Designing a nanobody against gp17

The target is the tail completion protein gp17 from Dialister invisus, possibly a single domain of it.

Target sequence: MALKIPFNAVQKALYELLSKGQTVPVTEHIPTGQEEFPYIWIGASNDVPENDNKTNDIHLLTQEIDLWSDQGGTLEINNIMNDVIFLVTHYKLRMPGYHVINTEVVSVASNGELYQDGFTAYHGKIILHFEIQQEVK

Starting nanobody: EVQLVESGGGQVETGGSLRLSCQASGSIDDIDLMAWFRQRPGKEREFVATINNDDDSTTYGSSVKGRFTISRDNAKSTVYLQMNSLKPEDTAVYYCYALEDLERSWGQGTQVTVSS

Co-folded model of the target and the binder:
């Protein structure tokens, strides 16, 4: 069985879920600083295939989701993170070529950011683990 | 887009029970998941219960687990929320939520009032 990296399938499934399941705009591009707040970035991915010297069919994938908000202190960023967490933990993602065995929220954090011009925003980060089985074709 | 109509709200005494209904347009077998949320006076909307329509798995908010039960009736295209052992803190507007083809829909809400 040939190893297939699941990054495109995971990012596409998350993009579709988040773009349709809640109202805050979602991007897959590295933020340029021109984005209007609030927004969600489907961030870095890391895949560790669980090889036992005989199969490559299990992937342990870490996916970051980053969020920014500039309203109301922590209220807006927390509401956005709660919406994202609800979606990713209750919807069974479909990833062509892969079967999702498990989805886990590993960590949730937010921090205030103060910029040199006195502008303030909040940055949220959600770390997900997916356990994914590669399907035989 | 699926249309959602809630019913079954009303006034009940502490310790009582109510059953909420949410009727969906079309077949609920075509809906990926359905859920109940609520908004208590002066509070943000919060998660209550969900049912995944692929495998009927259910999840509950910690404040209602053991007291509330979500279920579905495919023949009636309806999802229910059975609320037992009601407390004044359960007073809220209850909203039905559905996700079909990844597209969200909300009902208009039904009021539940639990008196002391």
């Amino acid at each position: 069985m040939a190893l297939k990296i699941p990054f495109n399938a995971v990012q596409k499934a998350l993009y579709e879920l988040l773009s349709k399941g809640q109202t805050v705009p979602v991007t897959e591009h590295i933020p340029t600083g021109q984005e209007e707040f609030p927004y969600i970035w489907i961030g870095a991915s890391n895949d560790v295939p669980e090889n036992d010297n005989k199969t490559n069919d299990i992937h342990l994938l870490t996916q970051e989701i980053d969020l920014w908000s500039d309203q109301g202190g922590t209220l807006e960023i927390n509401n956005i993170m709660n919406d994202v967490i609800f979606l990713v933990t209750h919807y069974k993602l479909r990833m062509p070529g892969y079967h999702v065995i498990n989805t886990e929220v590993v960590s949730v954090a937010s921090n205030g950011e103060l910029y040199q011009d006195g502008f303030t925003a909040y940055h949220g980060k959600i770390i997900l683990h997916f356990e994914i089985q590669q399907e035989v074709k | 887009e699926v249309q959602l109509v809630e019913s079954g709200g009303g006034q009940v005494e502490t310790g009582g029970s109510l059953r909420l209904s949410c009727q969906a347009s079309g077949s609920i077998d075509d809906i990926d998941l359905m859920a109940w949320f609520r908004q208590r006076p002066g509070k943000e909307r919060e998660f209550v219960a969900t049912i995944n329509n692929d495998d009927d798995s259910t999840t509950y908010g910690s404040s209602v687990k053991g007291r509330f039960t979500i279920s579905r009736d495919n023949a009636k295209s309806t999802v229910y929320l059975q609320m037992n052992s009601l407390k004044p803190e359960d007073t809220a507007v209850y909203y039905c939520y559905a996700l079909e083809d990844l597209e969200r829909s909300w009902g208009q809400g039904t009021q539940v009032t639990v008196s002391s």

The site on the target takes in the helical stretches around K20 and F86, along with loop residues including Q22, T23, Y91, K92 and R94. Numbering runs sequentially along each chain and follows no antibody scheme. Every structure and binding effect here is computed, not observed. Each round mutates the parent, the best binder so far.

Round 1. How would you summarise the binding consequence of D to S at position 32? Result: Reduced predicted binding, and the parent stays. In CDR1, the binder's D32 lies against target Y91. Serine is shorter and uncharged, and either difference could matter, but the variant has no reliable pose to tell us.

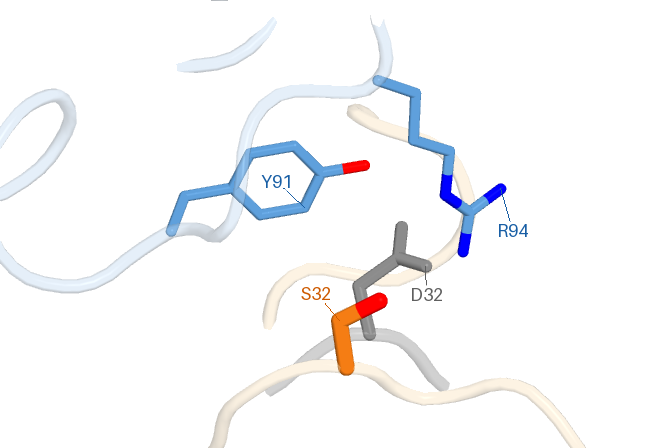
D to S at position 32 near target Y91 and R94, with the old side chain gray, the new one orange and target residues blue. In every panel, a dashed line is a polar contact in that particular model; the text counts only contacts that most of the models share.

Round 2. Do Y to N at position 97 and R to K at position 104 do anything to binding? Result: Yes, they are predicted to weaken it greatly, so neither is kept. These CDR3 residues, Y97 and R104, rest on target F86 and G21 respectively. The variant cannot be placed confidently, and this round cannot separate the mutations.

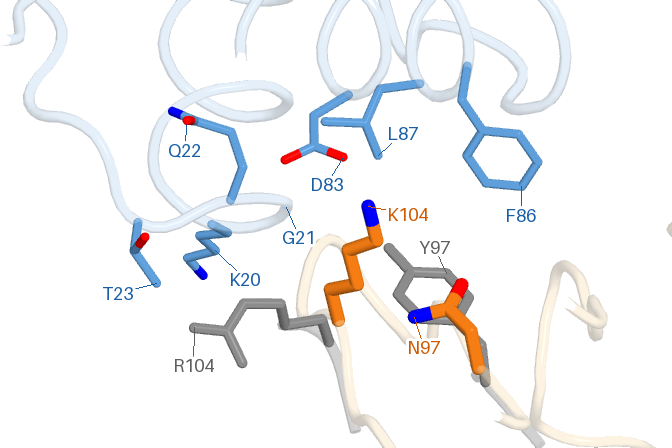
Y to N at position 97 and R to K at position 104, with target K20 to T23, D83, F86 and L87.

Round 3. What is the effect on affinity of Y to N at position 97 alone? Result: Predicted affinity decreases sharply, and the parent stands. Again no dependable pose emerges. A small polar amide probably cannot replace an aromatic ring against target F86. This mutation could account for round 2 by itself, leaving the lysine's effect unknown.

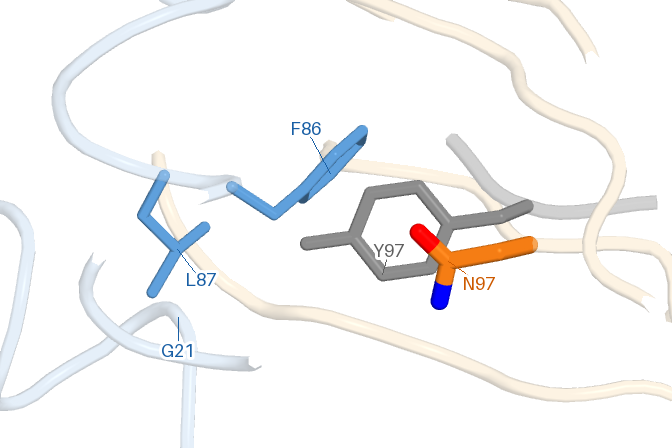
Y to N at position 97, with target G21, F86 and L87.

Round 4. A basic question: what do I to M at position 31 and L to P at position 102 do to affinity? Result: They raise it in the model, and both pass into the new parent. In CDR1, neither isoleucine nor methionine at 31 makes steady contact. In CDR3, proline keeps leucine's packing against target E16, L17, K20 and Y91, but loses the backbone hydrogen bond to target G21. Meanwhile, binder D32 gains a salt bridge to target R94, binder D101 hydrogen bonds through its backbone to target K20, and binder R104 bonds to that lysine's backbone. Proline may steady the loop, though the credit here belongs to the pair.

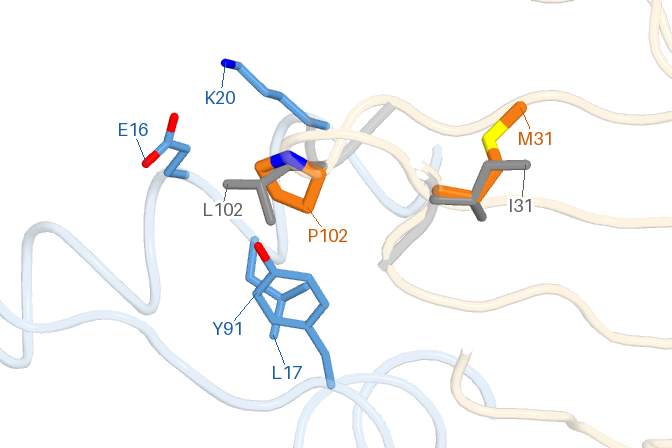
I to M at position 31 and L to P at position 102, with target E16, L17, K20 and Y91.

Round 5. Which way does M to V at position 34 shift affinity? Result: Upward; affinity is predicted to rise, and this variant becomes the parent. Neither side chain at this CDR1 position steadily touches the target, so contacts do not explain the gain. Position 34 usually faces into a nanobody's core, where valine might support the loop differently.

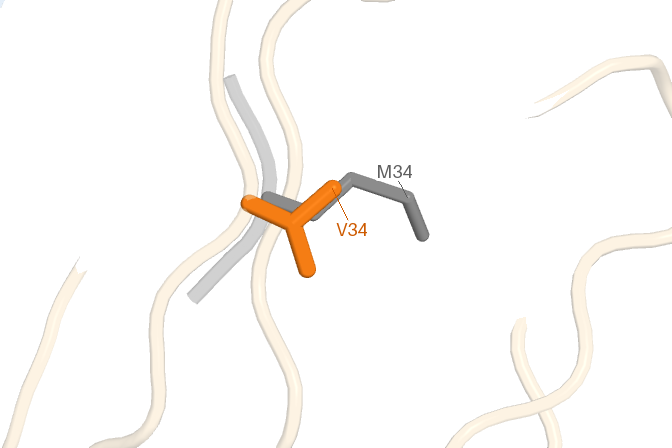
M to V at position 34, with no target residue near enough to draw.

Round 6. What does P to F at position 102 mean for binding? Result: Greatly reduced predicted binding, so proline stays. The binder's P102 nestles among target E16, L17, K20 and Y91, whereas the phenylalanine variant finds no convincing pose. Added bulk, lost backbone rigidity or both may be responsible.

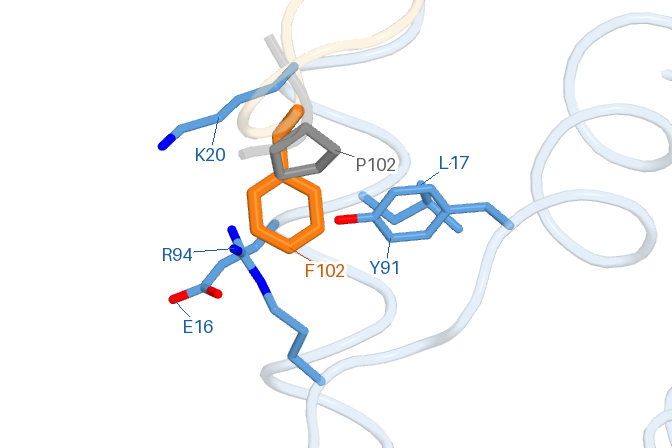
P to F at position 102, with target E16, L17, K20, Y91 and R94.

Round 7. Do Y to L at position 97 and L to Q at position 99 alter binding at all? Result: Yes, computed binding weakens greatly, and both are dropped. In the parent's CDR3, Y97 meets target F86 and hydrogen bonds to the target G21 backbone, while L99 covers target L87 and Y91. Leucine has no ring or hydroxyl, and glutamine brings polarity to a hydrophobic patch. Either could hurt, and the variant's placement is uncertain.

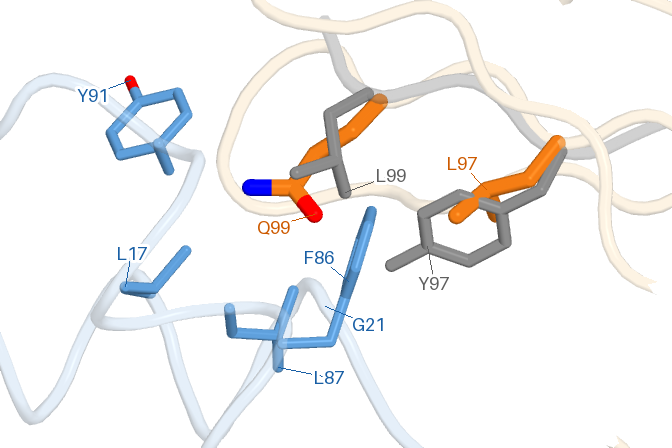
Y to L at position 97 and L to Q at position 99, laid onto the parent's pose, with target L17, G21, F86, L87 and Y91.

Round 8. How do you evaluate Y to W at position 97 for affinity? Result: Modelled affinity decreases sharply, and tyrosine remains. Tryptophan keeps target F86 and reaches L87, but gives up the bond to G21. Binder D32 and L99 gain target K20, and binder T50 gains F86. However, binder L99, D101 and P102 lose their links to target L87, K20 and L17 respectively. Since every replacement tried at 97 fares poorly, tyrosine's combination of ring size and hydroxyl seems to matter.

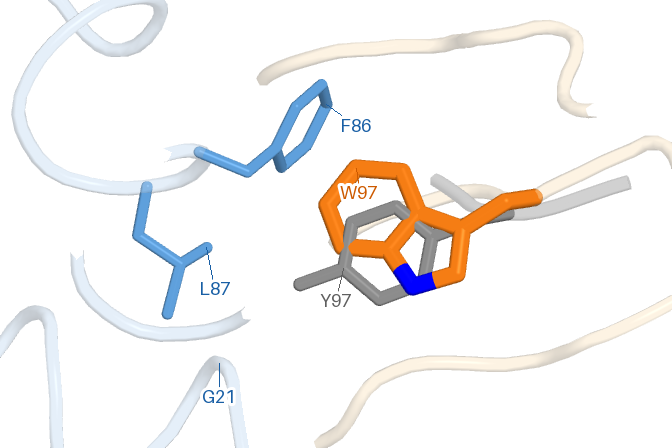
Y to W at position 97, with target G21, F86 and L87.

Round 9. Simply put, what do L to F at position 33 and D to T at position 55 do to affinity? Result: They reduce predicted affinity greatly, and neither is kept. In CDR1, phenylalanine touches target F86, H90 and Y91, as leucine does. In CDR2, neutral threonine forfeits aspartate's salt bridge to target K92. Binder A35, T59 and D101 also lose their links to target F86, H90 and K20 respectively. We cannot apportion the damage from this pair.

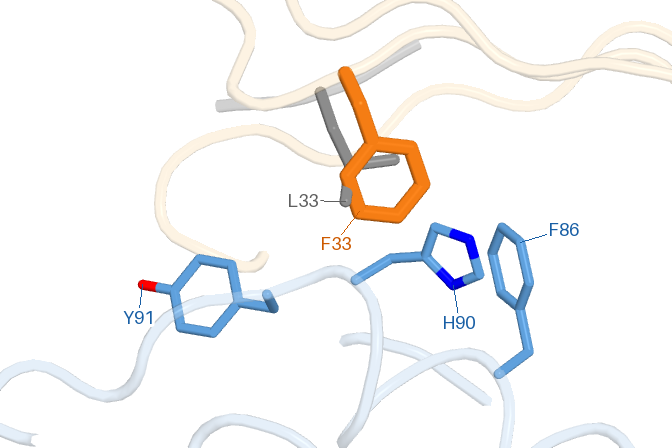
L to F at position 33, with target F86, H90 and Y91.

Round 10. In which direction does L to F at position 33 move affinity by itself? Result: Downward; a large drop is predicted, so leucine stays. The ring keeps leucine's partners, and binder E44 picks up target N79, but binder T59 loses target H90 and the bond from binder D101 to target K20 disappears. The larger side chain may wedge its neighbours away, even with the salt bridge at 55 intact.

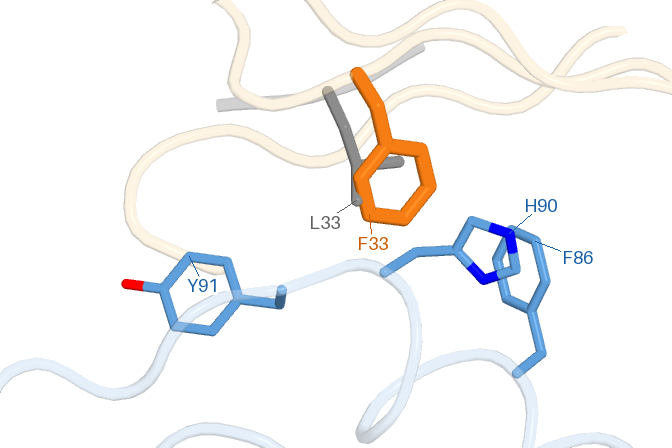
L to F at position 33 alone, with target F86, H90 and Y91.

Round 11. Can you sum up what P to L at position 102 does to binding? Result: Much weaker predicted binding, and proline is retained. Restored leucine touches the same target residues, yet binder T59, L99 and D101 lose their links to target H90, L87 and K20 respectively. This isolates proline's contribution in the present parent. With phenylalanine also faring poorly, the likely advantage is a compact ring that constrains CDR3.

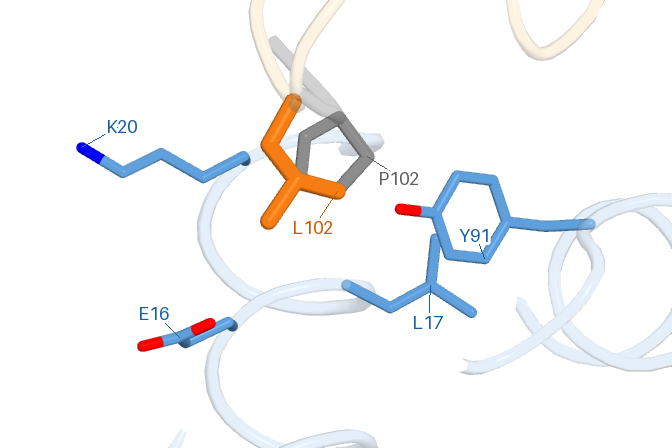
P to L at position 102, with target E16, L17, K20 and Y91.

Round 12. Does L to I at position 99 make any difference to binding? Result: Yes, it is predicted to weaken it, and the parent holds. Isoleucine keeps target Y91 but misses L87. Binder D32 gains a hydrogen bond to target Y91, while binder L33 loses target H90 and binder D101 its bond to target K20. Branching nearer the backbone apparently fits this hydrophobic patch less well.

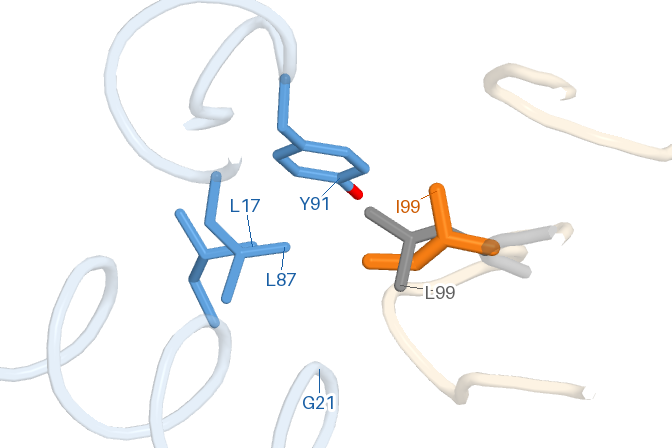
L to I at position 99, with target L17, G21, L87 and Y91.

Round 13. What effect does T to G at position 50 have on affinity? Result: Computed affinity decreases sharply, so threonine stays. This CDR2 residue leans on target H90, and glycine has no side chain to do so. Binder T59 gains a hydrogen bond to that histidine, but binder L99, D101 and P102 lose their links to target L87, K20 and L17. A cavity or a looser backbone may unsettle the whole fit.

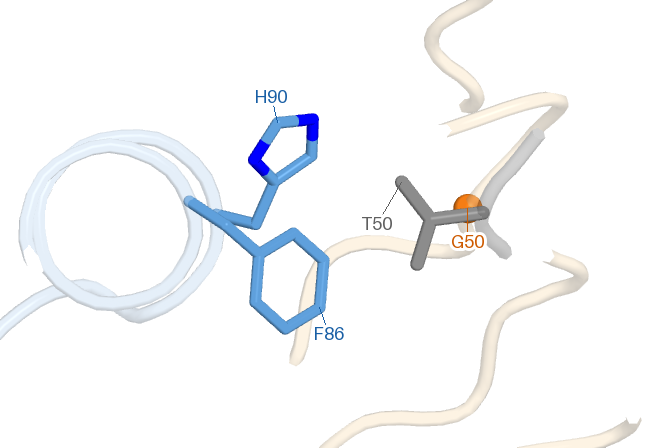
T to G at position 50, with target F86 and H90.

Round 14. Another plain question: what does E to W at position 103 do to affinity? Result: It lowers predicted affinity greatly and is discarded. Either side chain at this CDR3 position only grazes target K20. Binder L99 and D101 now lie against that lysine, but the D101 hydrogen bond goes, as does the packing of binder L99 and P102 on target L87 and L17. Losing a negative charge near lysine may contribute.

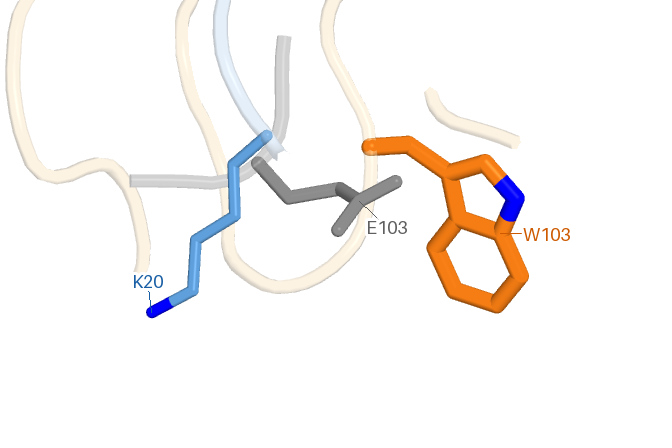
E to W at position 103, with target K20.

Round 15. Where do you expect D to Q at position 32 to send affinity? Result: Downward; the predicted fall is large, and aspartate remains. Glutamine still meets target Y91, but the salt bridge to target R94 becomes a hydrogen bond. Binder L99 loses target L87, and binder D101 its bond to target K20. Serine and glutamine both remove the charge, suggesting that an acid suits this position.

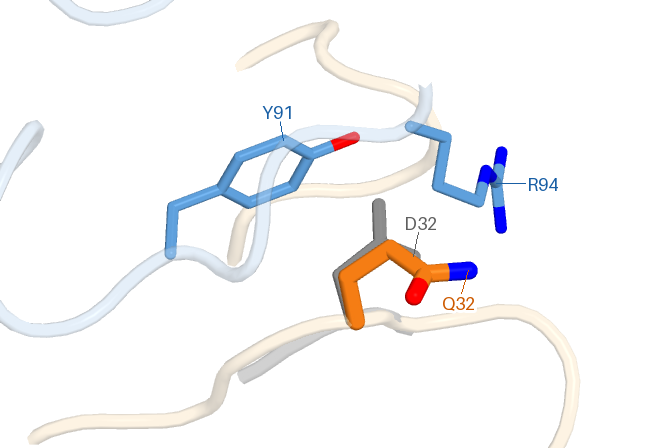
D to Q at position 32, with target Y91 and R94.

Round 16. What is the binding consequence of E to R at position 103? Result: Reduced modelled binding, leaving the parent in place. Arginine, like glutamate, just brushes target K20. Next door, binder R104 loses side-chain hydrogen bonds to the backbone of target K20 and Q22, plus its packing on T23. As with tryptophan, a larger, non-acidic residue seems to disturb the surrounding loop.

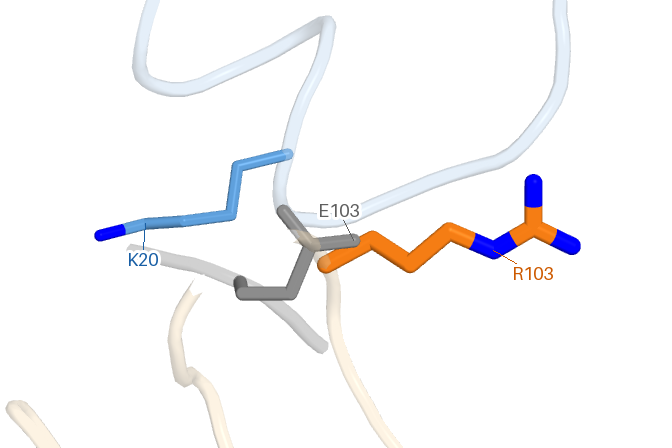
E to R at position 103, with target K20.

Round 17. Do D to W at position 54 and R to H at position 104 change binding? Result: Yes, they are predicted to weaken it greatly, and neither is adopted. In CDR2, binder D54 only skims target K92, while binder R104 packs along target G21 to T23 and bonds to the backbone of K20 and Q22. Histidine lacks arginine's reach, but without a trustworthy pose or separate variants, neither mutation can be singled out.

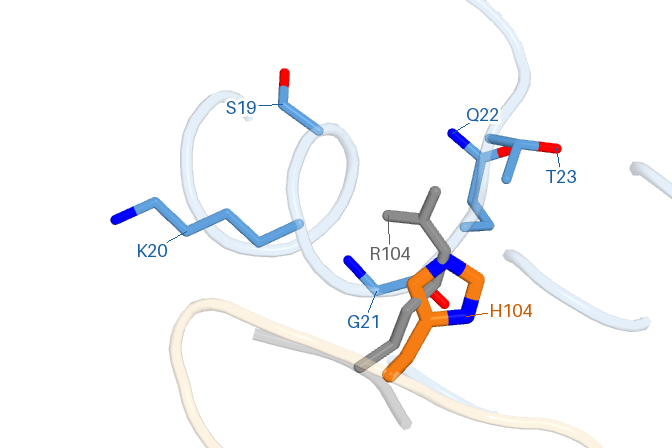
R to H at position 104, with target S19 to T23.

The best design overall comes from round 5, carrying I to M at position 31, M to V at position 34 and L to P at position 102. Its predicted binding is far better than the start's, with moderate confidence in the interface.

Final sequence: EVQLVESGGGQVETGGSLRLSCQASGSIDDMDLVAWFRQRPGKEREFVATINNDDDSTTYGSSVKGRFTISRDNAKSTVYLQMNSLKPEDTAVYYCYALEDPERSWGQGTQVTVSS

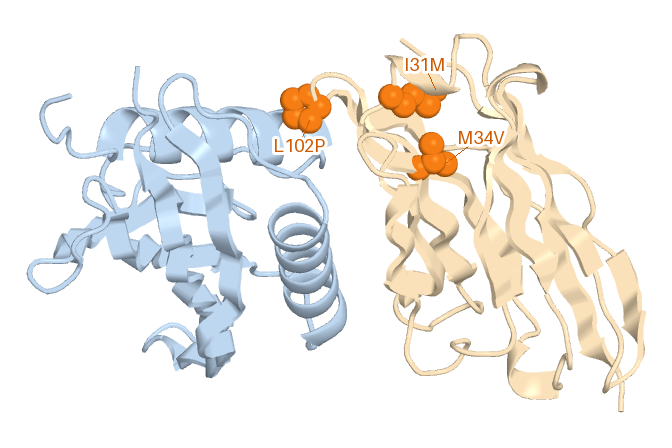
The final complex, with the target pale blue, the binder pale orange and side chains differing from the start as orange spheres.

What does this target want? The predictions favor closely fitted packing over target F86, L87, H90 and Y91, supplied by leucines at binder positions 33 and 99, threonine at 50 and tyrosine at 97. Binder A35, F37, F47 and T59 add to this surface, though they are untested. Near target K20, the predictions favor proline at 102 and glutamate at 103, with binder D101 and R104 supplying hydrogen bonds. Away from the interface, they prefer valine at 34.

Around the rim, the model pairs binder D32 with target R94, binder D55 with target K92 and binder R45 with target D83, though only D32 is tested alone. The predictions argue against enlarging 33, 97 or 102, shrinking 50 or 97, changing the branching at 99, and removing the acids at 32 and 103.